Client: The target is the reductase component of 4-hydroxyphenylacetate 3-monooxygenase, or possibly one domain of it.

Target sequence: MSSRHTEVASEFRNALRGMAASVTIITTADGFGRSGMVATAVMSVSMEPPSLVIAVNKSASIHPRISARGSFCVNILSEWEETIASGFASAKGEGRFAYGAWASRTVDASHYGMPHLVTAEAAIFCKTSAVYDAHGTHSLFVGEVIHVERSGAFSPLTYCNGRYGTFNDDHVRTAHTVS

Starting minibinder: MSKWEIFEKLMRIRKRLMDFKAKHGLGPEAYERIRKLMNEFDASDDPEEQARILDEMEAAVDQLIAEHEAANQ

Folding the sequences together gives this model.
């Protein structure tokens, strides 16, 4: 890789530090148990049909599991759940699920229920509708949303500049648009 | 306490806290003790310890609400 590409990659990484994101845990399960990953690369796509996209490194242990099952759950963490995020990220396999209260929901014809975080801000249950390759290193999974469970609050865990944080909603009380 | 009772109590405490936080624009320092207790709860896998942490958490939320009400009298 040229020094120009290395310089751009470094500048991009630094710029991304300022891009605040909601922290999620993506989950699935099969006959080998539950699998998951902490993720911020989640984006809504459409409301018709309701859909989102996740980016998953092919080296991540969940990647072949989502691919084979064809469904997954996106668990949006509450601002109070930073330890669930960090514990889940540092543990492996089933040990990840020692962090937080996990339930199981029947969402498709699979014999295995879909893990979801009971205490999450929201759990968004998806059927994979399309998969796209990105650079041979990642897959983009487009998920059609088939069910949502919500806590009813809007206080998500955020990640910015290598730190967990919160959303400050002071501007909601002034009833003005951010422009 | 059973596993379900523990998580039901946690969710009740979090709802009270989130409802309070949504109504008031307090700085992050106001929630520091409660955040530490939430982190300790999530790091624990011992139900007896979790139940004790929930009692402390409920008391901390009660105190936060009471202190805010007193300051606004």
């Amino acid at each position: 890789m040229s020094s120009r590409h290395t310089e751009v990659a470094s500048e991009f990484r630094n710029a991304l530090r300022g891009m605040a994101a909601s922290v999620t845990i993506i989950t699935t399960a099969d006959g080998f148990g539950r699998s998951g990953m902490v993720a911020t690369a989640v984006m809504s796509v459409s409301m018709e049909p309701p859909s989102l996209v996740i980016a998953v490194n092919k080296s991540a242990s969940i990647h072949p599991r989502i691919s084979a099952r064809g469904s997954f759950c996106v668990n949006i963490l509450s601002e109070w759940e930073e330890t669930i995020a960090s514990g889940f990220a540092s543990a492996k396999g089933e040990g990840r699920f020692a962090y937080g209260a996990w339930a199981s929901r029947t969402v498709d014809a699979s014999h295995y229920g879909m893990p979801h975080l009971v205490t999450a801000e929201a759990a968004i249950f998806c059927k994979t509708s399309a998969v796209y390759d990105a650079h041979g290193t990642h897959s983009l999974f487009v998920g059609e949303v088939i069910h949502v469970e919500r806590s009813g609050a809007f206080s998500p865990l955020t990640y910015c500049n290598g730190r967990y944080g919160t959303f400050n909603d002071d501007h909601v009380r002034t009833a003005h648009t951010v422009s | 306490m059973s596993k379900w009772e523990i998580f039901e109590k946690l969710m009740r405490i979090r709802k009270r806290l989130m409802d309070f936080k949504a109504k008031h624009g307090l700085g992050p320092e106001a929630y520091e003790r409660i955040r530490k207790l939430m982190n300790e709860f999530d790091a624990s896998d011992d139900p007896e310890e979790q139940a004790r942490i929930l009692d402390e958490m409920e008391a901390a939320v009660d105190q936060l609400i009471a202190e805010h009400e007193a300051a606004n009298q």

Consultant: Every structure and binding effect discussed here is a computational prediction, not a measurement.

Client: Tell me plainly, is M38->L in the binder predicted to help or harm binding?

Consultant: Harm. Both residues lie against target W80 from helix 2, and binder Y31 gains contact with target E79. Branched leucine may fit the indole ring less comfortably than flexible methionine. The starting design remains the running best.

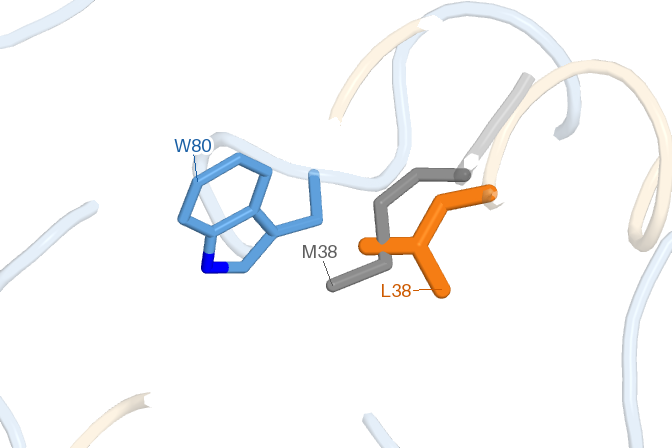
M38->L beside target W80, with the old side chain gray, the new one orange and the target blue. Here and below, any dashes link polar atoms that lie close in one sampled model; a bond that most other predictions lack is treated as absent in the text.

Client: What would you expect from L10->R + D42->P?

Consultant: Much weaker binding, with no reliable placement on the target. Binder L10 only grazes target T119, while D42 rests against target T83 and I84. Proline probably disrupts helix 2, though the arginine could also be responsible.

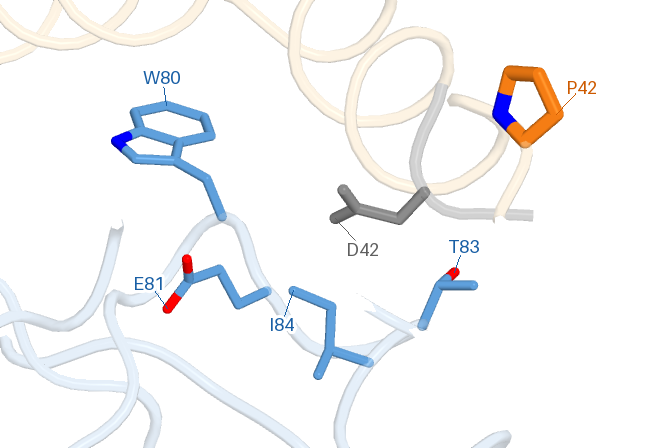
D42->P laid onto the earlier pose, near target W80, E81, T83 and I84.

Client: Classify the predicted effect of L17->Y + D42->E: enhancing, neutral or detrimental?

Consultant: Strongly detrimental, and the binding arrangement becomes uncertain. Binder L17, on helix 1, normally meets target W80. Tyrosine may crowd that ring, or the longer glutamate may fit poorly beside target T83 and I84.

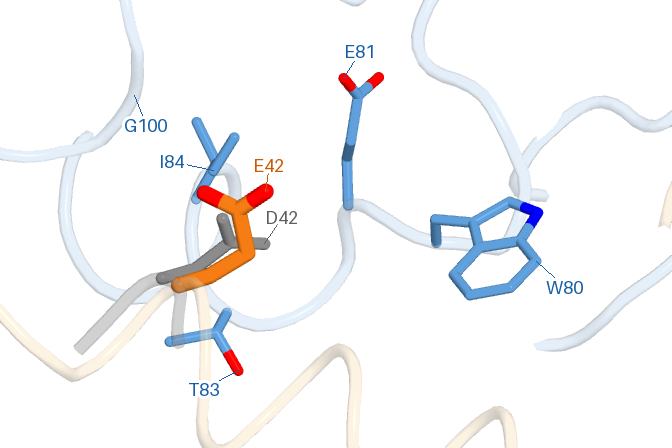
D42->E near target W80, E81, T83, I84 and G100.

Client: Does R14->Q help or harm?

Consultant: It harms predicted binding greatly, leaving no dependable pose. From helix 1, binder R14 forms a salt bridge with target E81 and lies against target T119, hydrogen bonding to its backbone. Shorter, neutral glutamine presumably lacks the reach and charge for that job.

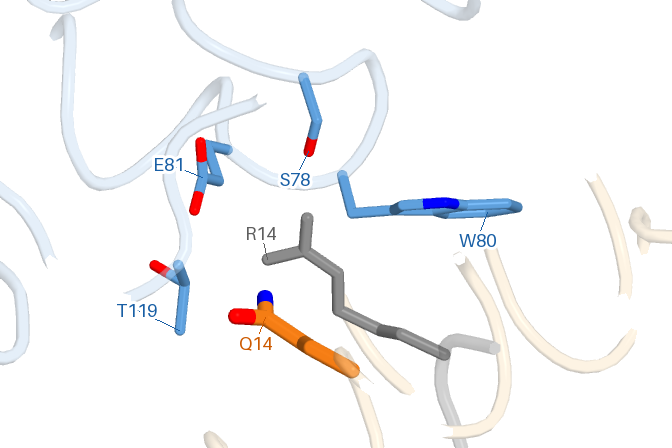
R14->Q near target S78, W80, E81 and T119.

Client: What should I expect with K21->D + Y31->V?

Consultant: Expect far weaker binding and no settled pose. Binder K21 pairs with target E79, and binder Y31 covers part of target W80. Aspartate could repel E79, while valine offers W80 less surface. I cannot separate the two effects.

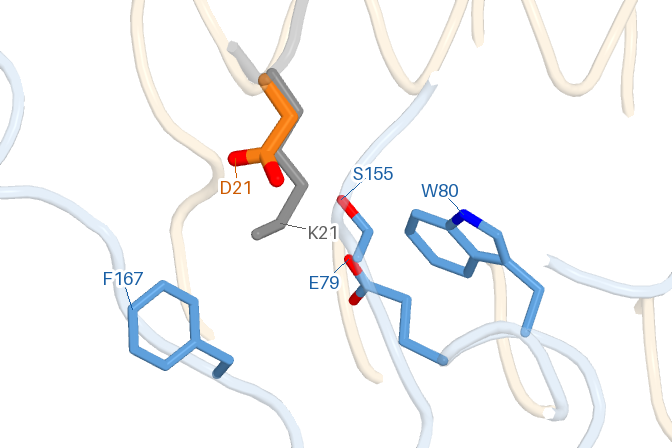
K21->D laid onto the earlier pose, near target E79, W80, S155 and F167.

Client: How would you classify F7->H?

Consultant: Neutral in the predictions. Either ring sits against target A101 from the start of helix 1, so this spot seems to tolerate some polarity. The running best is unchanged.

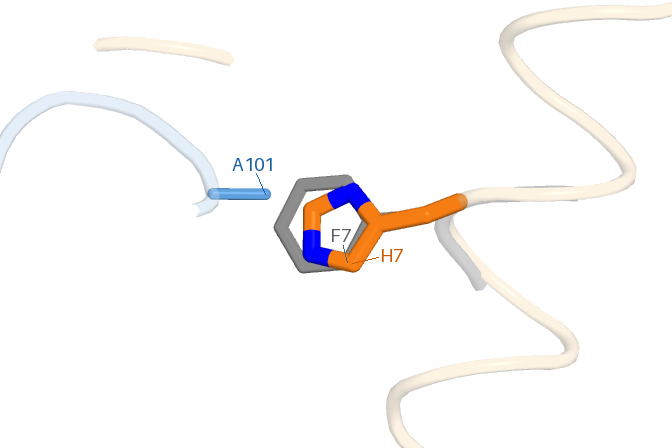
F7->H beside target A101.

Client: Is R14->T + N39->S a help or a harm?

Consultant: A large predicted harm, with no trustworthy pose. Threonine cannot reproduce the arginine's salt bridge to target E81, and serine may be too short for binder N39's hydrogen bond to target T83. Given R14->Q, losing the arginine might be enough.

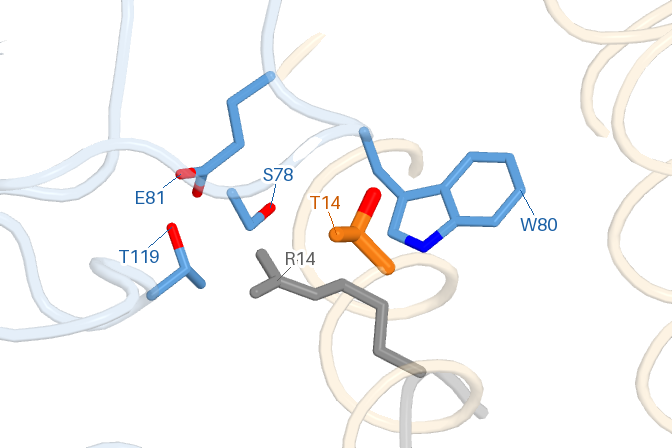
R14->T near target S78, W80, E81 and T119.

Client: What would you expect from H24->V?

Consultant: Much stronger predicted binding, so this candidate becomes the running best. Neither residue, late in helix 1, touches the target consistently. Binder Y31 gains contact with target E79, but it also does with M38->L, so the contacts do not explain the gain.

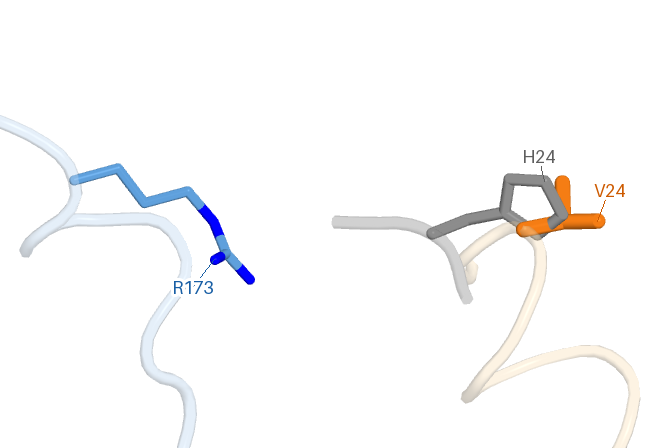
H24->V with target R173.

Client: With V24 in place, how do you classify F7->Q + M18->Q?

Consultant: Enhancing, by prediction, and both changes join the running best. Binder Q7 keeps contact with target A101 and trades T119 for V118. Binder Q18 meets target A153, whereas methionine met W80. Glutamine may suit these spots by combining a slim chain with a polar tip, but neither change can be credited alone.

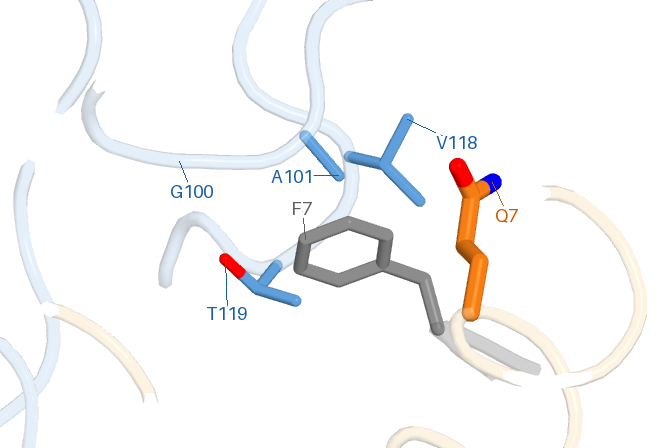
F7->Q near target G100, A101, V118 and T119.

Client: Plainly, does G27->E help or harm?

Consultant: It does considerable harm in the model, although neither residue at this loop position has a lasting target contact. Binder Q18 leaves target A153 to hydrogen bond with W80, and binder R35 gains a salt bridge and backbone hydrogen bond with target E79. Meanwhile, binder L26 loses target W80, and binder Y31 loses its hydrogen bond to E79. Glycine may permit a turn that positions these neighbours.

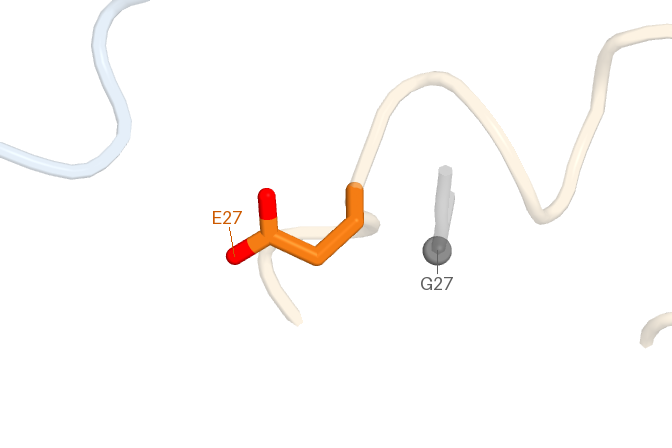
G27->E, with no target residue close enough to draw.

Client: What would M38->F do?

Consultant: Expect roughly unchanged binding, so M38 stays. Phenylalanine keeps the contact with target W80, while binder Q18 loses target A153. Since leucine fares worse, shape seems to matter here as well as hydrophobicity.

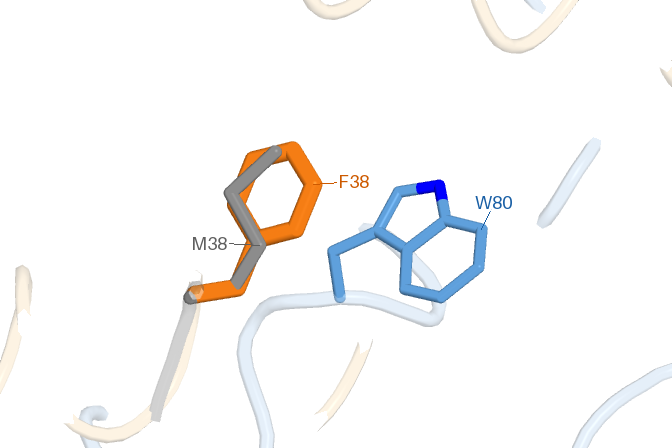
M38->F beside target W80.

Client: Is M11->L + Y31->H enhancing, neutral or detrimental?

Consultant: Computationally neutral, and not carried forward. Binder position 11 moves from target T119 to V118. Like tyrosine, H31 lies against target E79 and W80 and hydrogen bonds to E79, so a polar ring appears to serve. New hydrogen bonds, from binder Q18 to the backbone of target S151 and from binder K21 to target S155, bring no net gain.

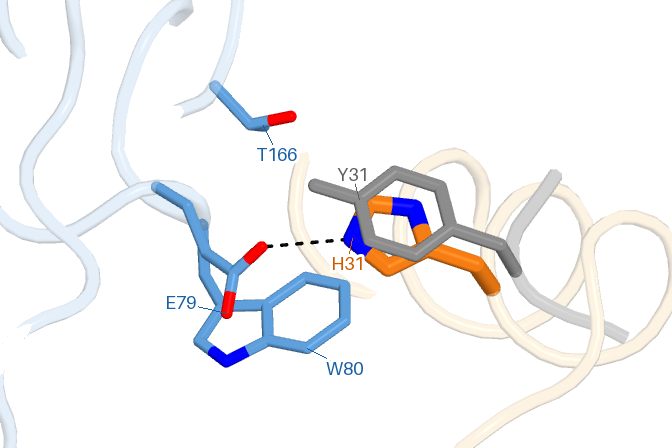
Y31->H near target E79, W80 and T166.

Client: Does R14->V + R35->L help or harm?

Consultant: It harms predicted binding badly. In the running best, R14 engages target S78, W80, E81 and T119, whereas valine merely brushes T119. On helix 2, L35 keeps the arginine's contact with target W80 but loses its salt bridge to E82. Binder Q18 and N39 also lose target A153 and E82, respectively. New contacts from binder Q7, L10 and D42 to target W102, T119 and G100 apparently cannot compensate.

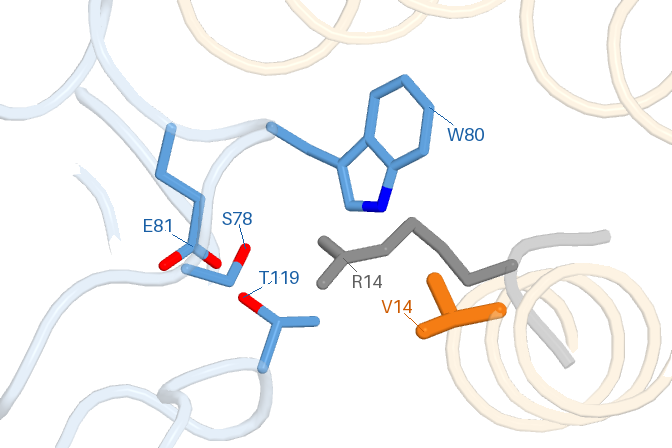
R14->V near target S78, W80, E81 and T119.

Client: What do you expect from Y31->I + D42->E?

Consultant: Far weaker binding, likely, with no credible pose. Isoleucine has neither a ring for target W80 nor a hydrogen bond donor for target E79. Glutamate may again misfit beside target T83 and I84, but that change never appears alone.

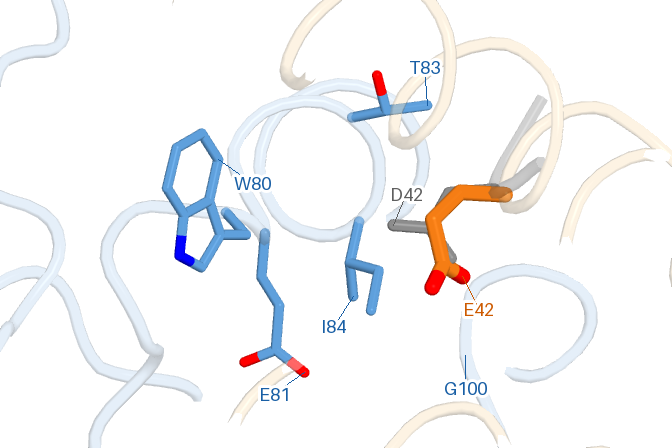
D42->E near target W80, E81, T83, I84 and G100.

Client: How do you classify R35->L by itself?

Consultant: Strongly detrimental in the predictions, which no longer place the binder reliably. Arginine can lay its chain along target W80 while pairing with target E82. Leucine supplies only nonpolar surface, which suggests the charged tip matters.

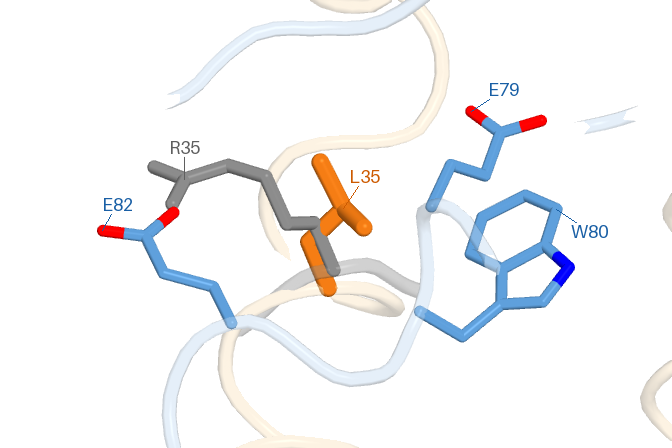
R35->L near target E79, W80 and E82.

Client: Would K21->Q + A43->K help or harm?

Consultant: Harm, heavily, and the modelled binder shifts position. Binder Q21 loses the lysine's salt bridge to target E79 and only skims T119. Binder K43 loses alanine's faint contact with target T83. Binder R35 also lets go of target W80 and E82, and binder N39 of E82. The missing salt bridge is a plausible cause, but so is the bulky new lysine.

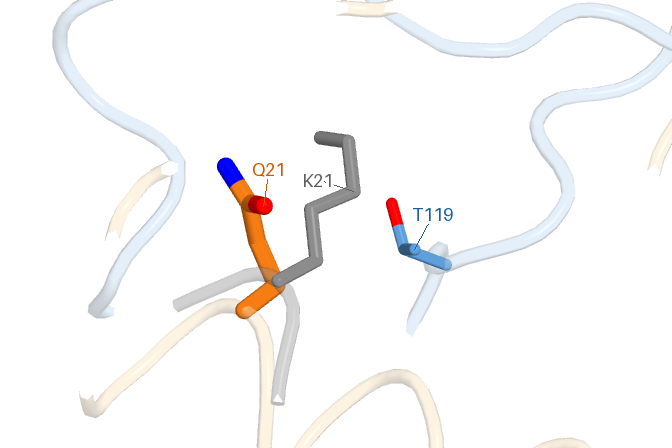
K21->Q near target T119, with the old binder laid onto the new pose.

Client: What would you expect from R14->V + Y31->W?

Consultant: Expect much weaker binding, with the pose unresolved. Valine cannot maintain the arginine's links to target S78, E81 and T119. Tryptophan may be too large beside target E79 and W80, but the arginine's loss prevents judging it separately.

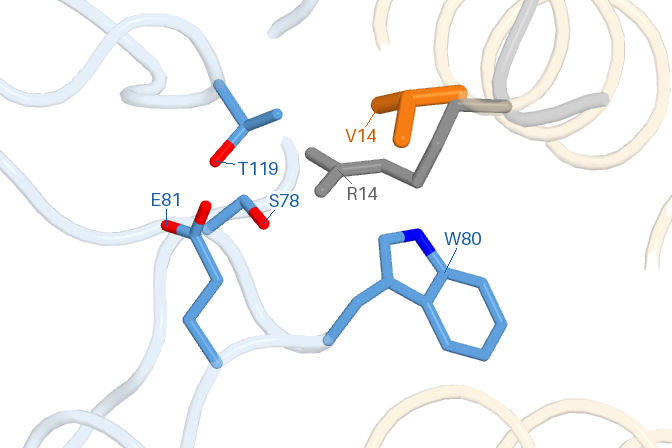
R14->V near target S78, W80, E81 and T119.

Client: Which design comes out best overall?

Consultant: The one with F7->Q + M18->Q + H24->V. It has a confidently modelled interface and is predicted to bind far better than the start.

Its sequence: MSKWEIQEKLMRIRKRLQDFKAKVGLGPEAYERIRKLMNEFDASDDPEEQARILDEMEAAVDQLIAEHEAANQ

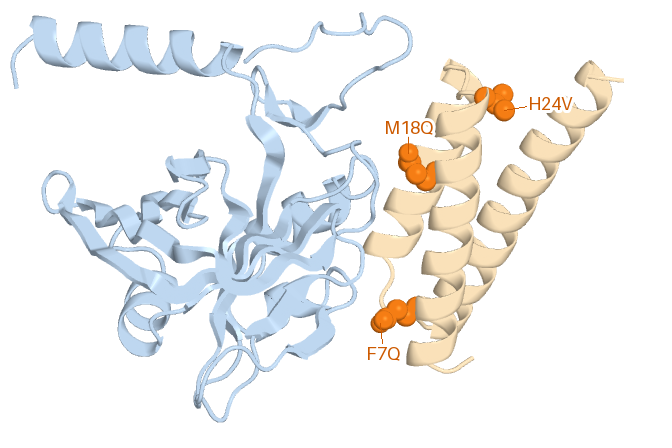
The final complex, with the target pale blue, the binder pale orange and the changed side chains as orange spheres.

Client: What does this target want from a binder?

Consultant: The predictions favor surrounding target W80 with nonpolar surface and answering the nearby glutamates with positive charge. Binder L17, L26, Y31, I34 and M38 provide that surface, while K21, R14 and R35 pair with target E79, E81 and E82, respectively. Both arginines have support from single changes, whereas K21 is only changed in pairs.

At binder position 31, they favor a ring that can hydrogen bond, tyrosine or histidine. At 38, methionine or phenylalanine fares better than leucine. Binder N39 and D42 cover target T83, with D42 also reaching I84, and are best kept, though neither is changed alone. Glutamines at 7 and 18 are favored together, as is valine at 24, for reasons the contacts leave open.

The predictions argue against neutral replacements for the arginines, glutamate in place of loop G27 and, less certainly, a negative charge facing target E79 or a proline within helix 2.